# A helical minibinder against the toxin HigB-2

HigB-2 from Anaerolineae is a toxin of the HigB toxin–antitoxin family, and the sequence used here may be just one domain of it. The site took in an N-terminal helix, the face of a β-sheet, the C-terminal helical region and neighbouring loops.

Target sequence: MEVIGISVFTRQIQQLFTDDEYRLLQSVLIQRPDFGKVIPQSGGLRKKRWSLGKKRKLGGVRIIYFWAISNNQLLLLFIYAKNKTDDLSLDQLKQLESIIKKDYP

Starting binder: ESVETRIMKEALKIISAAVKSGSLKKIVKALAKEFNLLQLLFVGIQVAESMLRAGASDKAILTVKNHFGKALDKLSGDPDAEDDDDQ

Modelled complex:
Amino acid sequence: MEVIGISVFTRQIQQLFTDDEYRLLQSVLIQRPDFGKVIPQSGGLRKKRWSLGKKRKLGGVRIIYFWAISNNQLLLLFIYAKNKTDDLSLDQLKQLESIIKKDYP
Amino acid sequence: ESVETRIMKEALKIISAAVKSGSLKKIVKALAKEFNLLQLLFVGIQVAESMLRAGASDKAILTVKNHFGKALDKLSGDPDAEDDDDQ
């Protein structure tokens, strides 16, 4: 089975997980690709809660993935932490708008 | 033009209209009103990818993804979705 993380997922997982924790996540999902709950009306996307060691700063993360059964692939699409309440400044929001405008003119 | 590009151009219109609020929560809430779950996920992924390509900090990217994640939880009816102050 091939496990594919898109670039933004891979960057964020490296920020949140040790290499060993990421390898364990991959191994678990390879053995049980149906382990995550299917998100209703998503076309088969799955969500799995995942604990980050014994540290409780994040309270865990959620991983959105797709099991492409016909291709024998796991597509790791999105990772986020539910208990974060950070914000962006107005300048950062304007930068965000400009970034998107550049990529989608 | 592709469906994907059309979705992102629509998202940009919503972002542009809401950016002056100074609130990422309000921007993402406005997006969640106009898009279904799959479309909102796609927008979140593409926004994060654009930020990565532009060299935005990992903290800023994760902050954006967390706000999208909260909105996705609400759209999916997830029991873990927390009601925020403005629920």
């Amino acid at each position: 089975m091939e496990v594919i993380g898109i670039s933004v997922f891979t960057r964020q997982i490296q920020q949140l997980f040790t290499d060993d924790e990421y390898r364990l996540l991959q191994s678990v999902l390879i053995q049980r690709p149906d382990f995550g709950k299917v998100i209703p009306q998503s076309g088969g996307l799955r969500k799995k809660r995942w604990s980050l060691g014994k540290k409780r700063k994040l309270g865990g993360v959620r991983i959105i993935y797709f099991w492409a059964i016909s291709n024998n692939q796991l597509l790791l699409l999105f990772i986020y932490a539910k208990n974060k309440t950070d914000d962006l400044s107005l300048d950062q929001l304007k930068q965000l708008e400009s970034i998107i405008k550049k990529d989608y003119p | 033009e592709s469906v994907e590009t059309r979705i992102m151009k629509e998202a940009l219109k919503i972002i542009s209209a809401a950016v002056k609020s100074g609130s990422l929560k309000k921007i993402v809430k406005a997006l969640a009103k106009e898009f279904n779950l799959l479309q909102l996920l796609f927008v979140g992924i593409q926004v994060a990818e654009s930020m990565l390509r532009a060299g935005a900090s990992d903290k800023a990217i994760l902050t954006v993804k967390n706000h999208f994640g909260k909105a996705l939880d609400k759209l999916s009816g997830d029991p873990d979705a927390e009601d925020d102050d403005d629920q």

All structures and outcomes here were computed, and none came from an experiment. The binder had 87 residues, forming four helices and an acidic tail. Each variant introduced mutations into the incumbent, the best binder so far, and was compared with it.

## Contacts along the target's helices and sheet

R6K+R53K was predicted to be neutral. Binder position 6 had no stable contact with either side chain, while lysine at 53, on helix 3, kept arginine's salt bridge to target D103. Either positive group apparently served, and the starting design remained the incumbent.

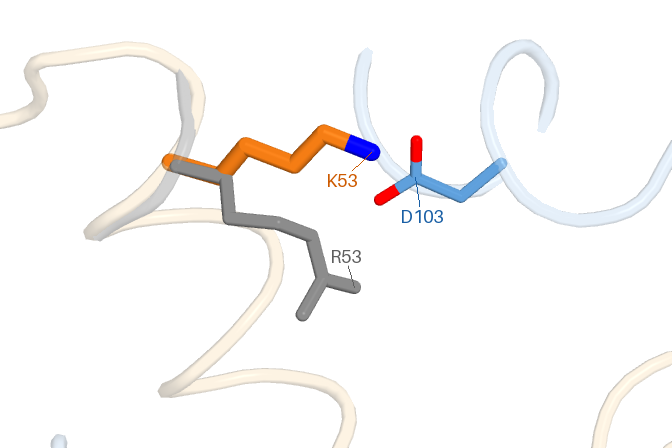
R53K beside target D103, with the old side chain gray, the new one orange and target residues blue. The close-ups each come from a single predicted structure, whose polar contacts are dashed; a bond that most other predictions lack is treated as absent in the text.

V19A+R53K likewise made no appreciable predicted difference and was not kept. On binder helix 1, V19 had rested against target L93, whereas the shorter alanine only grazed target E97. Binder I27 also lost L93, but the bridge to target D103 survived, and this thinner packing seemed tolerable.

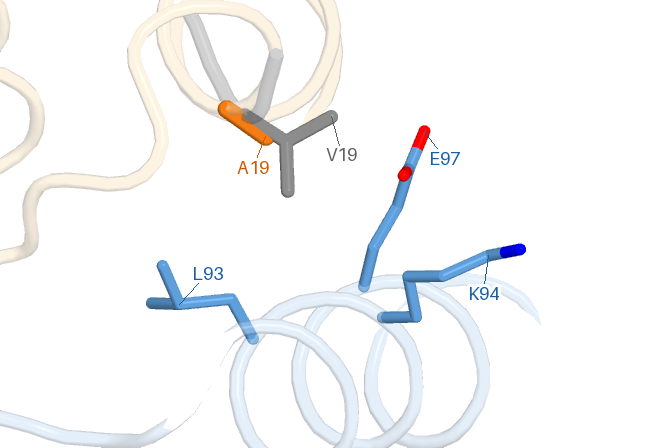
V19A near target L93, K94 and E97.

For K9R+L72F, the predicted effect was neutral, leaving the incumbent in place. Arginine preserved the hydrogen bond from binder position 9 to the backbone of target P105. On helix 4, phenylalanine at 72 traded target F78 for I39 and I64, while binder L37 lost I39. The hydrophobic contact looked more redistributed than increased.

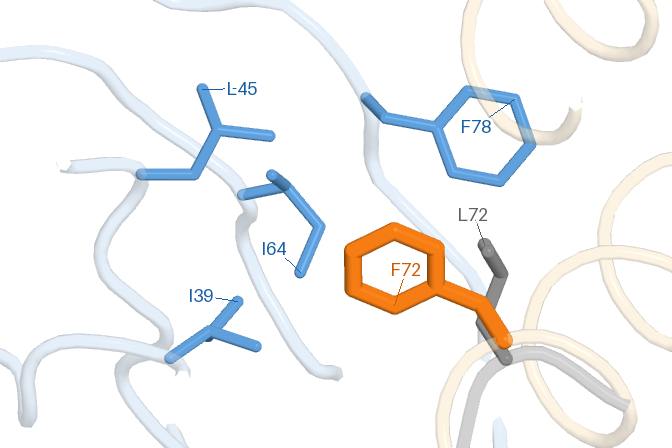
L72F among target I39, L45, I64 and F78.

D58E+K70R, both on helix 4, was expected neither to help nor to hurt and was set aside. Glutamate reproduced aspartate's packing on target R11 and Q15 and its salt bridge to R11. Arginine at 70 reached the backbone of target K82, which lysine had merely brushed, and binder K59 paired with target D86. Such polar contacts may gain little in competition with water.

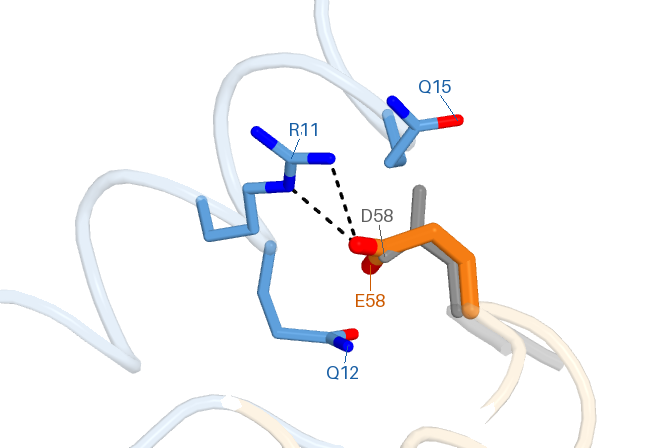
D58E beside target R11, Q12 and Q15.

## Helices 1 and 3 and their surroundings

L12Y+S50N was expected to hurt and was dropped. Tyrosine kept leucine's packing on target I100 and K101 and added E97. Asparagine at 50 retained serine's hydrogen bond to target D103 and also touched I100. With both old contacts preserved, the reason for the decline was unclear.

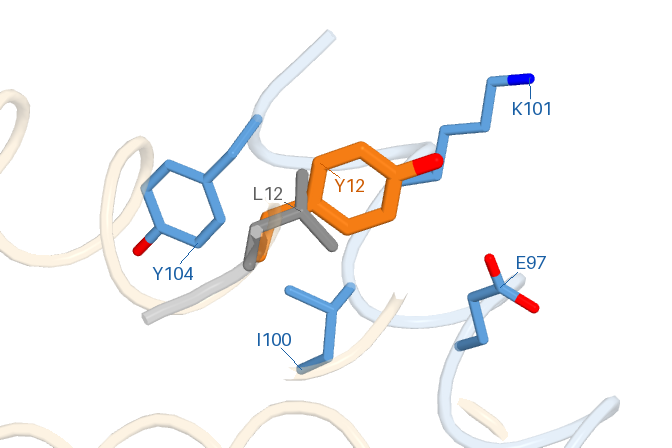
L12Y with target E97, I100, K101 and Y104.

The predicted effect of V19D+G44I+D80G was strongly negative, so the incumbent stood. Aspartate at 19 left target L93, a hydrophobic partner ill suited to a charge, and glycine in the tail gave up salt bridges to target R49 and R62. Isoleucine at 44 pressed on target F78, which glycine had scarcely reached, while binder L41 lost target I64 and binder I45 lost F78. Crowding at the sheet was plausible, but the three effects could not be separated.

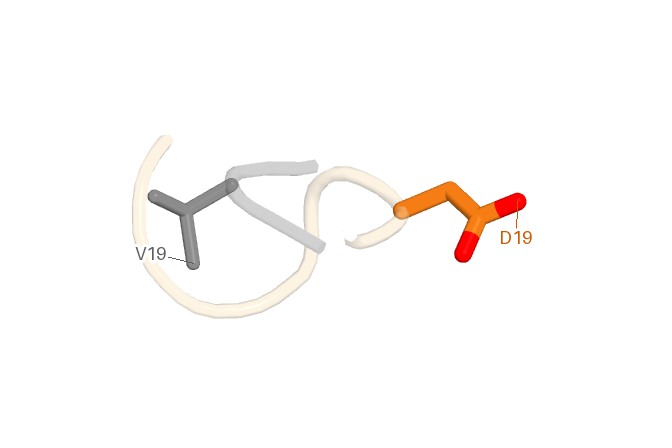
V19D, with the old binder laid onto the new pose and no target residue close enough to be drawn.

L37T+D80N was predicted to be neutral and was not adopted. The smaller threonine largely let go of target I39. Asparagine still lay against target R49 but, lacking a charge, formed neither of the tail's bridges to R49 and R62. Those contacts therefore appeared dispensable.

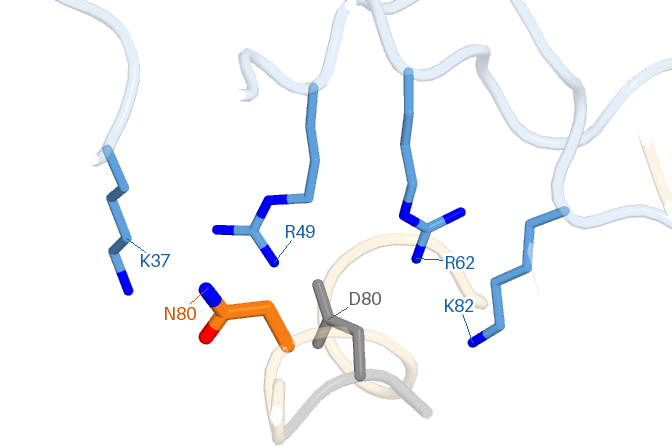
D80N near target K37, R49, R62 and K82.

L41V+G69R was predicted to be severely deleterious and was discarded. No reliable pose emerged, so only the old contacts offered clues. Binder L41 had covered target I64 and F78, and binder G69 had lain just off target F78 and Y80. Valine may have been too short for this patch, or arginine too bulky for the space left by glycine.

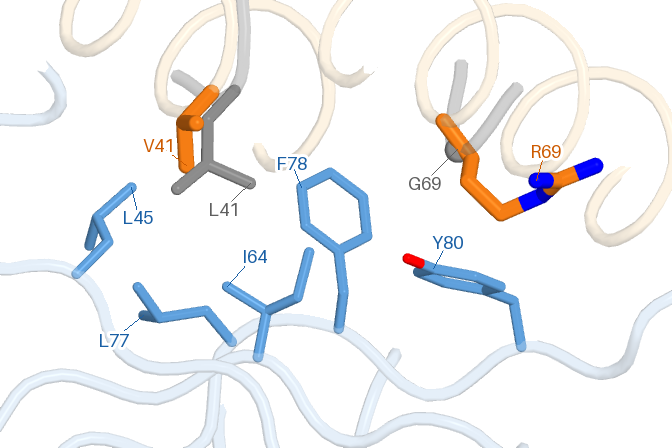
L41V+G69R with target L45, I64, L77, F78 and Y80.

## Helix 4 and the region around target Q12

A60L+L62N was expected to help, and it became the incumbent. Alanine at 60 had hardly reached target L88 and Q92, whereas leucine packed against L88. At 62, asparagine replaced leucine's packing on target Q12 with a hydrogen bond. Each side chain now matched its partner's chemistry, although either could have supplied the gain.

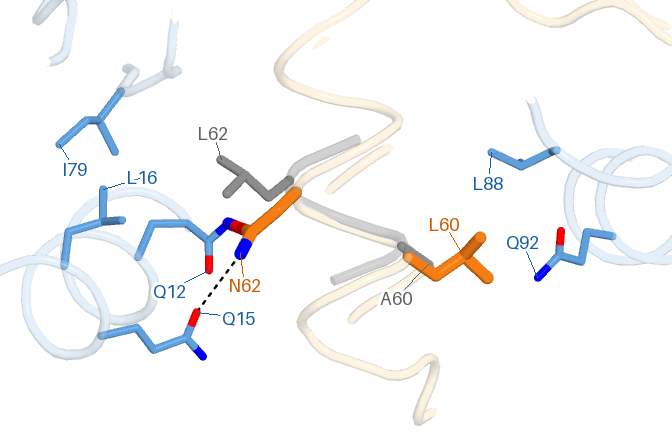
A60L+L62N with target Q12, Q15, L16, I79, L88 and Q92.

For K65Y+D73E, the predicted effect was negative, and neither mutation was kept. Binder K65 had packed on target Q12 and F78 and hydrogen-bonded to the backbone of V8. Tyrosine packed on all three and bonded to the backbone of target L77 instead. Glutamate at 73 kept the bridge to target K47 and added R62, but lost the hydrogen bond to Y80. That loss, or an awkward fit of the rigid ring, might have been the cost.

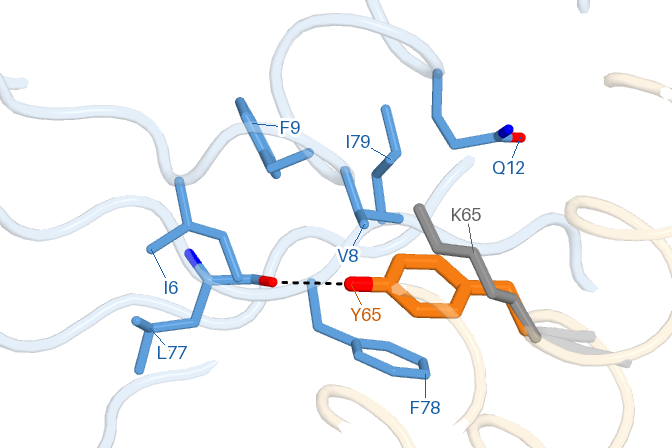
K65Y among target V8, Q12, L77, F78 and I79.

M8L+I45V+K65M was predicted to be beneficial and took over as the incumbent. Binder position 8 still packed on target Y104, and position 45 on target I6 and F78. Methionine at 65 gave up lysine's hydrogen bond but packed on target V8, Q12, F78 and I79. A flexible, uncharged chain plausibly suited this largely hydrophobic recess, though the mutation was never tested alone.

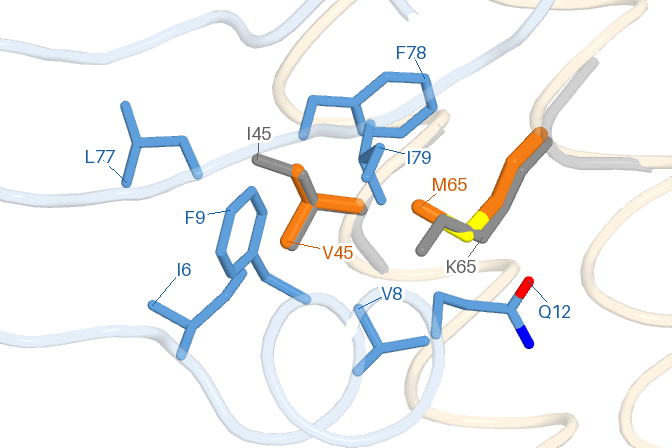
K65M+I45V with target I6, V8, Q12, F78 and I79.

M65S+S76D was expected to hurt and was not carried forward. Serine hydrogen-bonded to target Q12 and still touched F78, but abandoned V8 and I79. Aspartate at 76 bridged to target K47, where the old serine had only skimmed I39. Binder D58 also lost some contact with target R11 and Q12. The new polar links probably could not repay the lost packing.

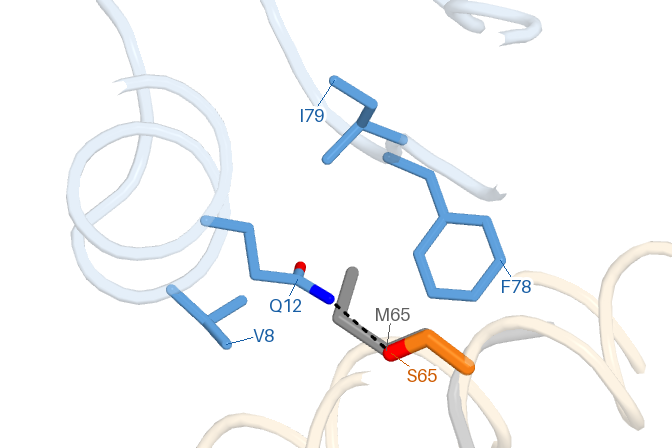
M65S near target V8, Q12, F78 and I79.

K70R+L72F left predicted binding essentially unchanged, and the incumbent stayed. Position 70 moved from packing on target K82 to packing and hydrogen bonding with T85, while position 72 shifted from target F78 to I64. As before, these mutations mostly exchanged partners.

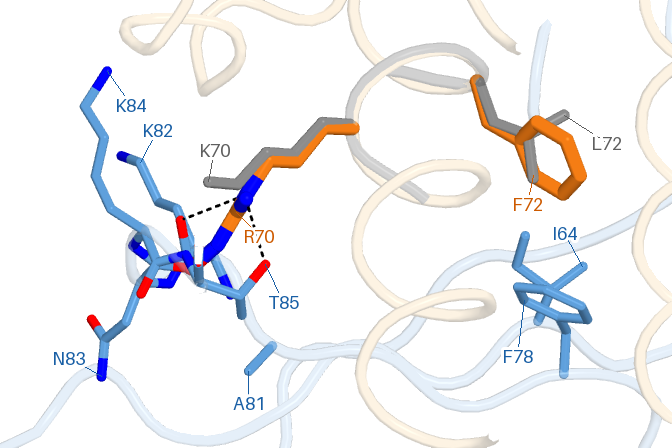
K70R+L72F with target I64, F78, K82 and T85.

## The sheet face and the C-terminal helix

The predicted effect of L8M+L41F was positive, making it the new incumbent. The restored methionine packed on target Y104, as leucine had. On helix 3, phenylalanine at 41 kept target L45, I64 and F78 and reached L77 too, although binder L72 lost F78 and binder V45 lost target I6. Fuller coverage by the ring was the likelier explanation, but the reversion could have contributed.

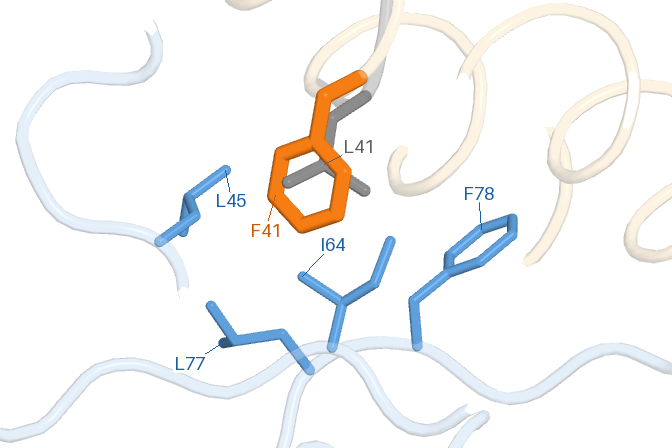
L41F against target L45, I64, L77 and F78.

H67Y+G69V was predicted to be deleterious and was dropped. Tyrosine moved the hydrogen bond at 67 from the backbone of target D86 to that of T85 and packed on D87. Valine pressed against target F78 and Y80, where glycine had left room. Meanwhile binder N62 lost its bond to target Q12 and binder L60 lost target Q92, suggesting that added bulk had nudged helix 4.

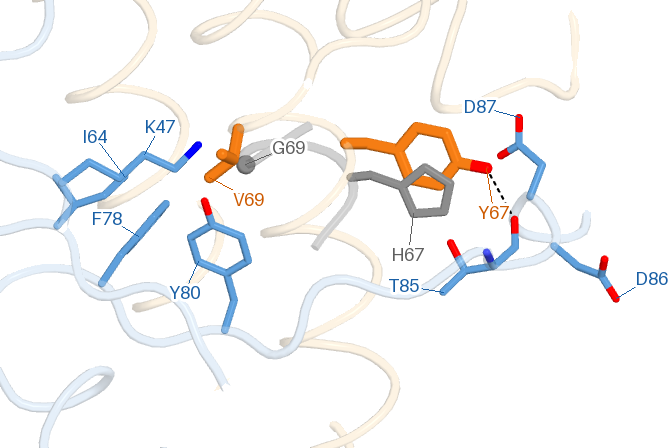
H67Y+G69V with target F78, Y80, T85, D86 and D87.

L12Y+K25H had a neutral predicted effect and was not retained. Tyrosine again added target E97 to the packing on I100 and K101, while position 25, on helix 2, stayed at the fringe of target D87. This hinted that S50N had caused the earlier decline with L12Y, although the incumbent had since changed.

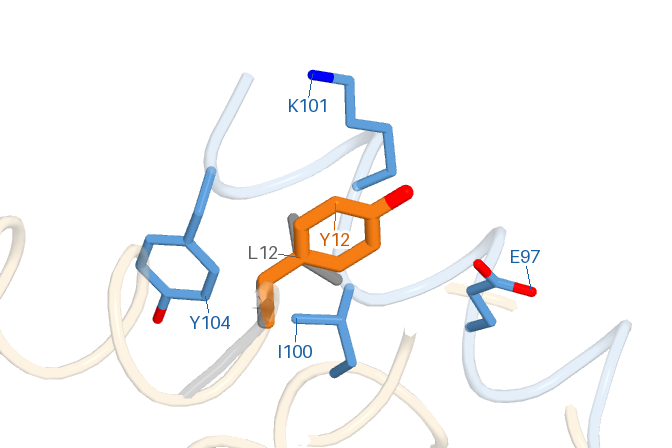
L12Y beside target E97, I100, K101 and Y104.

L12V+K59N was also predicted to be neutral, so the incumbent held. Valine still reached target I100 and K101, and neither side chain at 59 had a lasting partner. Binder position 12 seemed to accept a range of sizes.

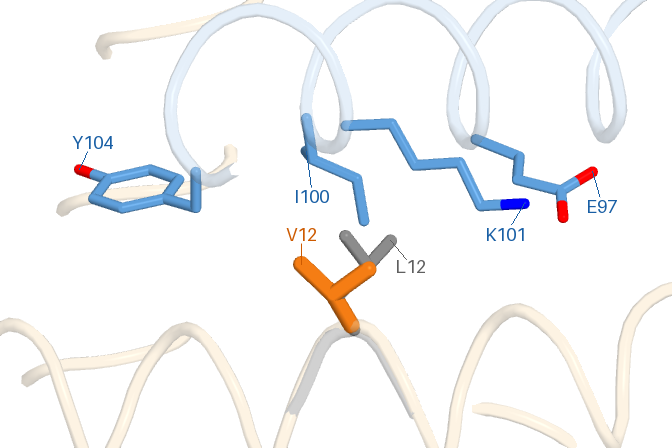
L12V near target E97, I100, K101 and Y104.

M8A+G69K+L72A was expected to hurt badly and was rejected. The complex could not be modelled with confidence. The alanines removed the side chain that had packed on target Y104 and one that had grazed target I64, while lysine put a long, charged chain near target F78 and Y80. Every replacement of binder G69 had accompanied a decline, pointing to limited space, though none was made alone.

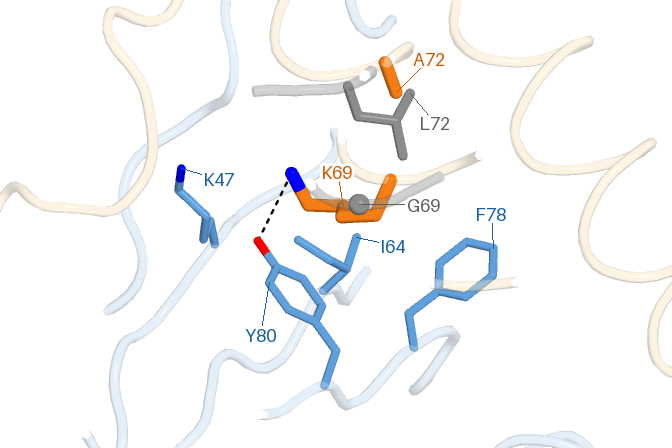
G69K+L72A with target K47, I64, F78 and Y80.

## The interface as a whole

The best design was the L8M+L41F variant, which differed from the start by L41F+I45V+A60L+L62N+K65M. Its predicted binding was far better than the starting design's, and its interface was modelled with confidence.

Final binder: ESVETRIMKEALKIISAAVKSGSLKKIVKALAKEFNLLQLFFVGVQVAESMLRAGASDKLINTVMNHFGKALDKLSGDPDAEDDDDQ

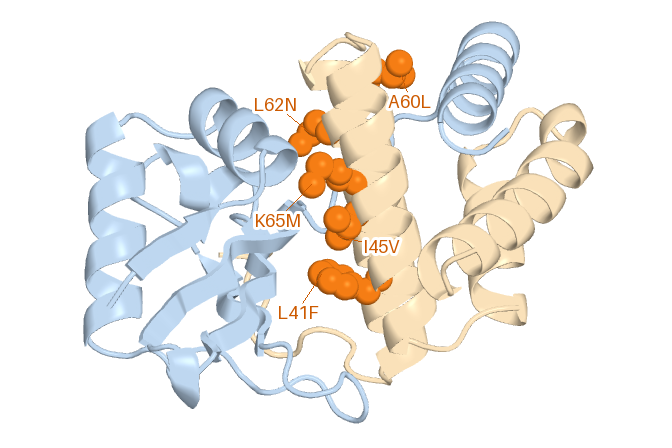
The final complex, with the target pale blue, the binder pale orange and the side chains that differ from the start as orange spheres.

The predictions favored close hydrophobic packing around target F78: an aromatic ring at binder 41 over target L45, I64, L77 and F78, and a flexible nonpolar chain at binder 65 between target V8 and I79. They also favored leucine at 60 against target L88, together with a hydrogen-bonding amide at 62 facing target Q12. Because mutations came in groups, these individual preferences remained inferences.

Around that core, the favored designs kept methionine or leucine at binder 8 on target Y104, an acid at 58 for target R11, a base at 53 for target D103, and aspartate at 73 for target K47 and Y80. The predictions argued for keeping glycine at 69 and, more tentatively, glycine at 44 and serine at 50. They disfavored variants with a shortened side chain at 41, serine or tyrosine at 65, or an acid at 19, and offered little reward for extra polar contacts at the rim.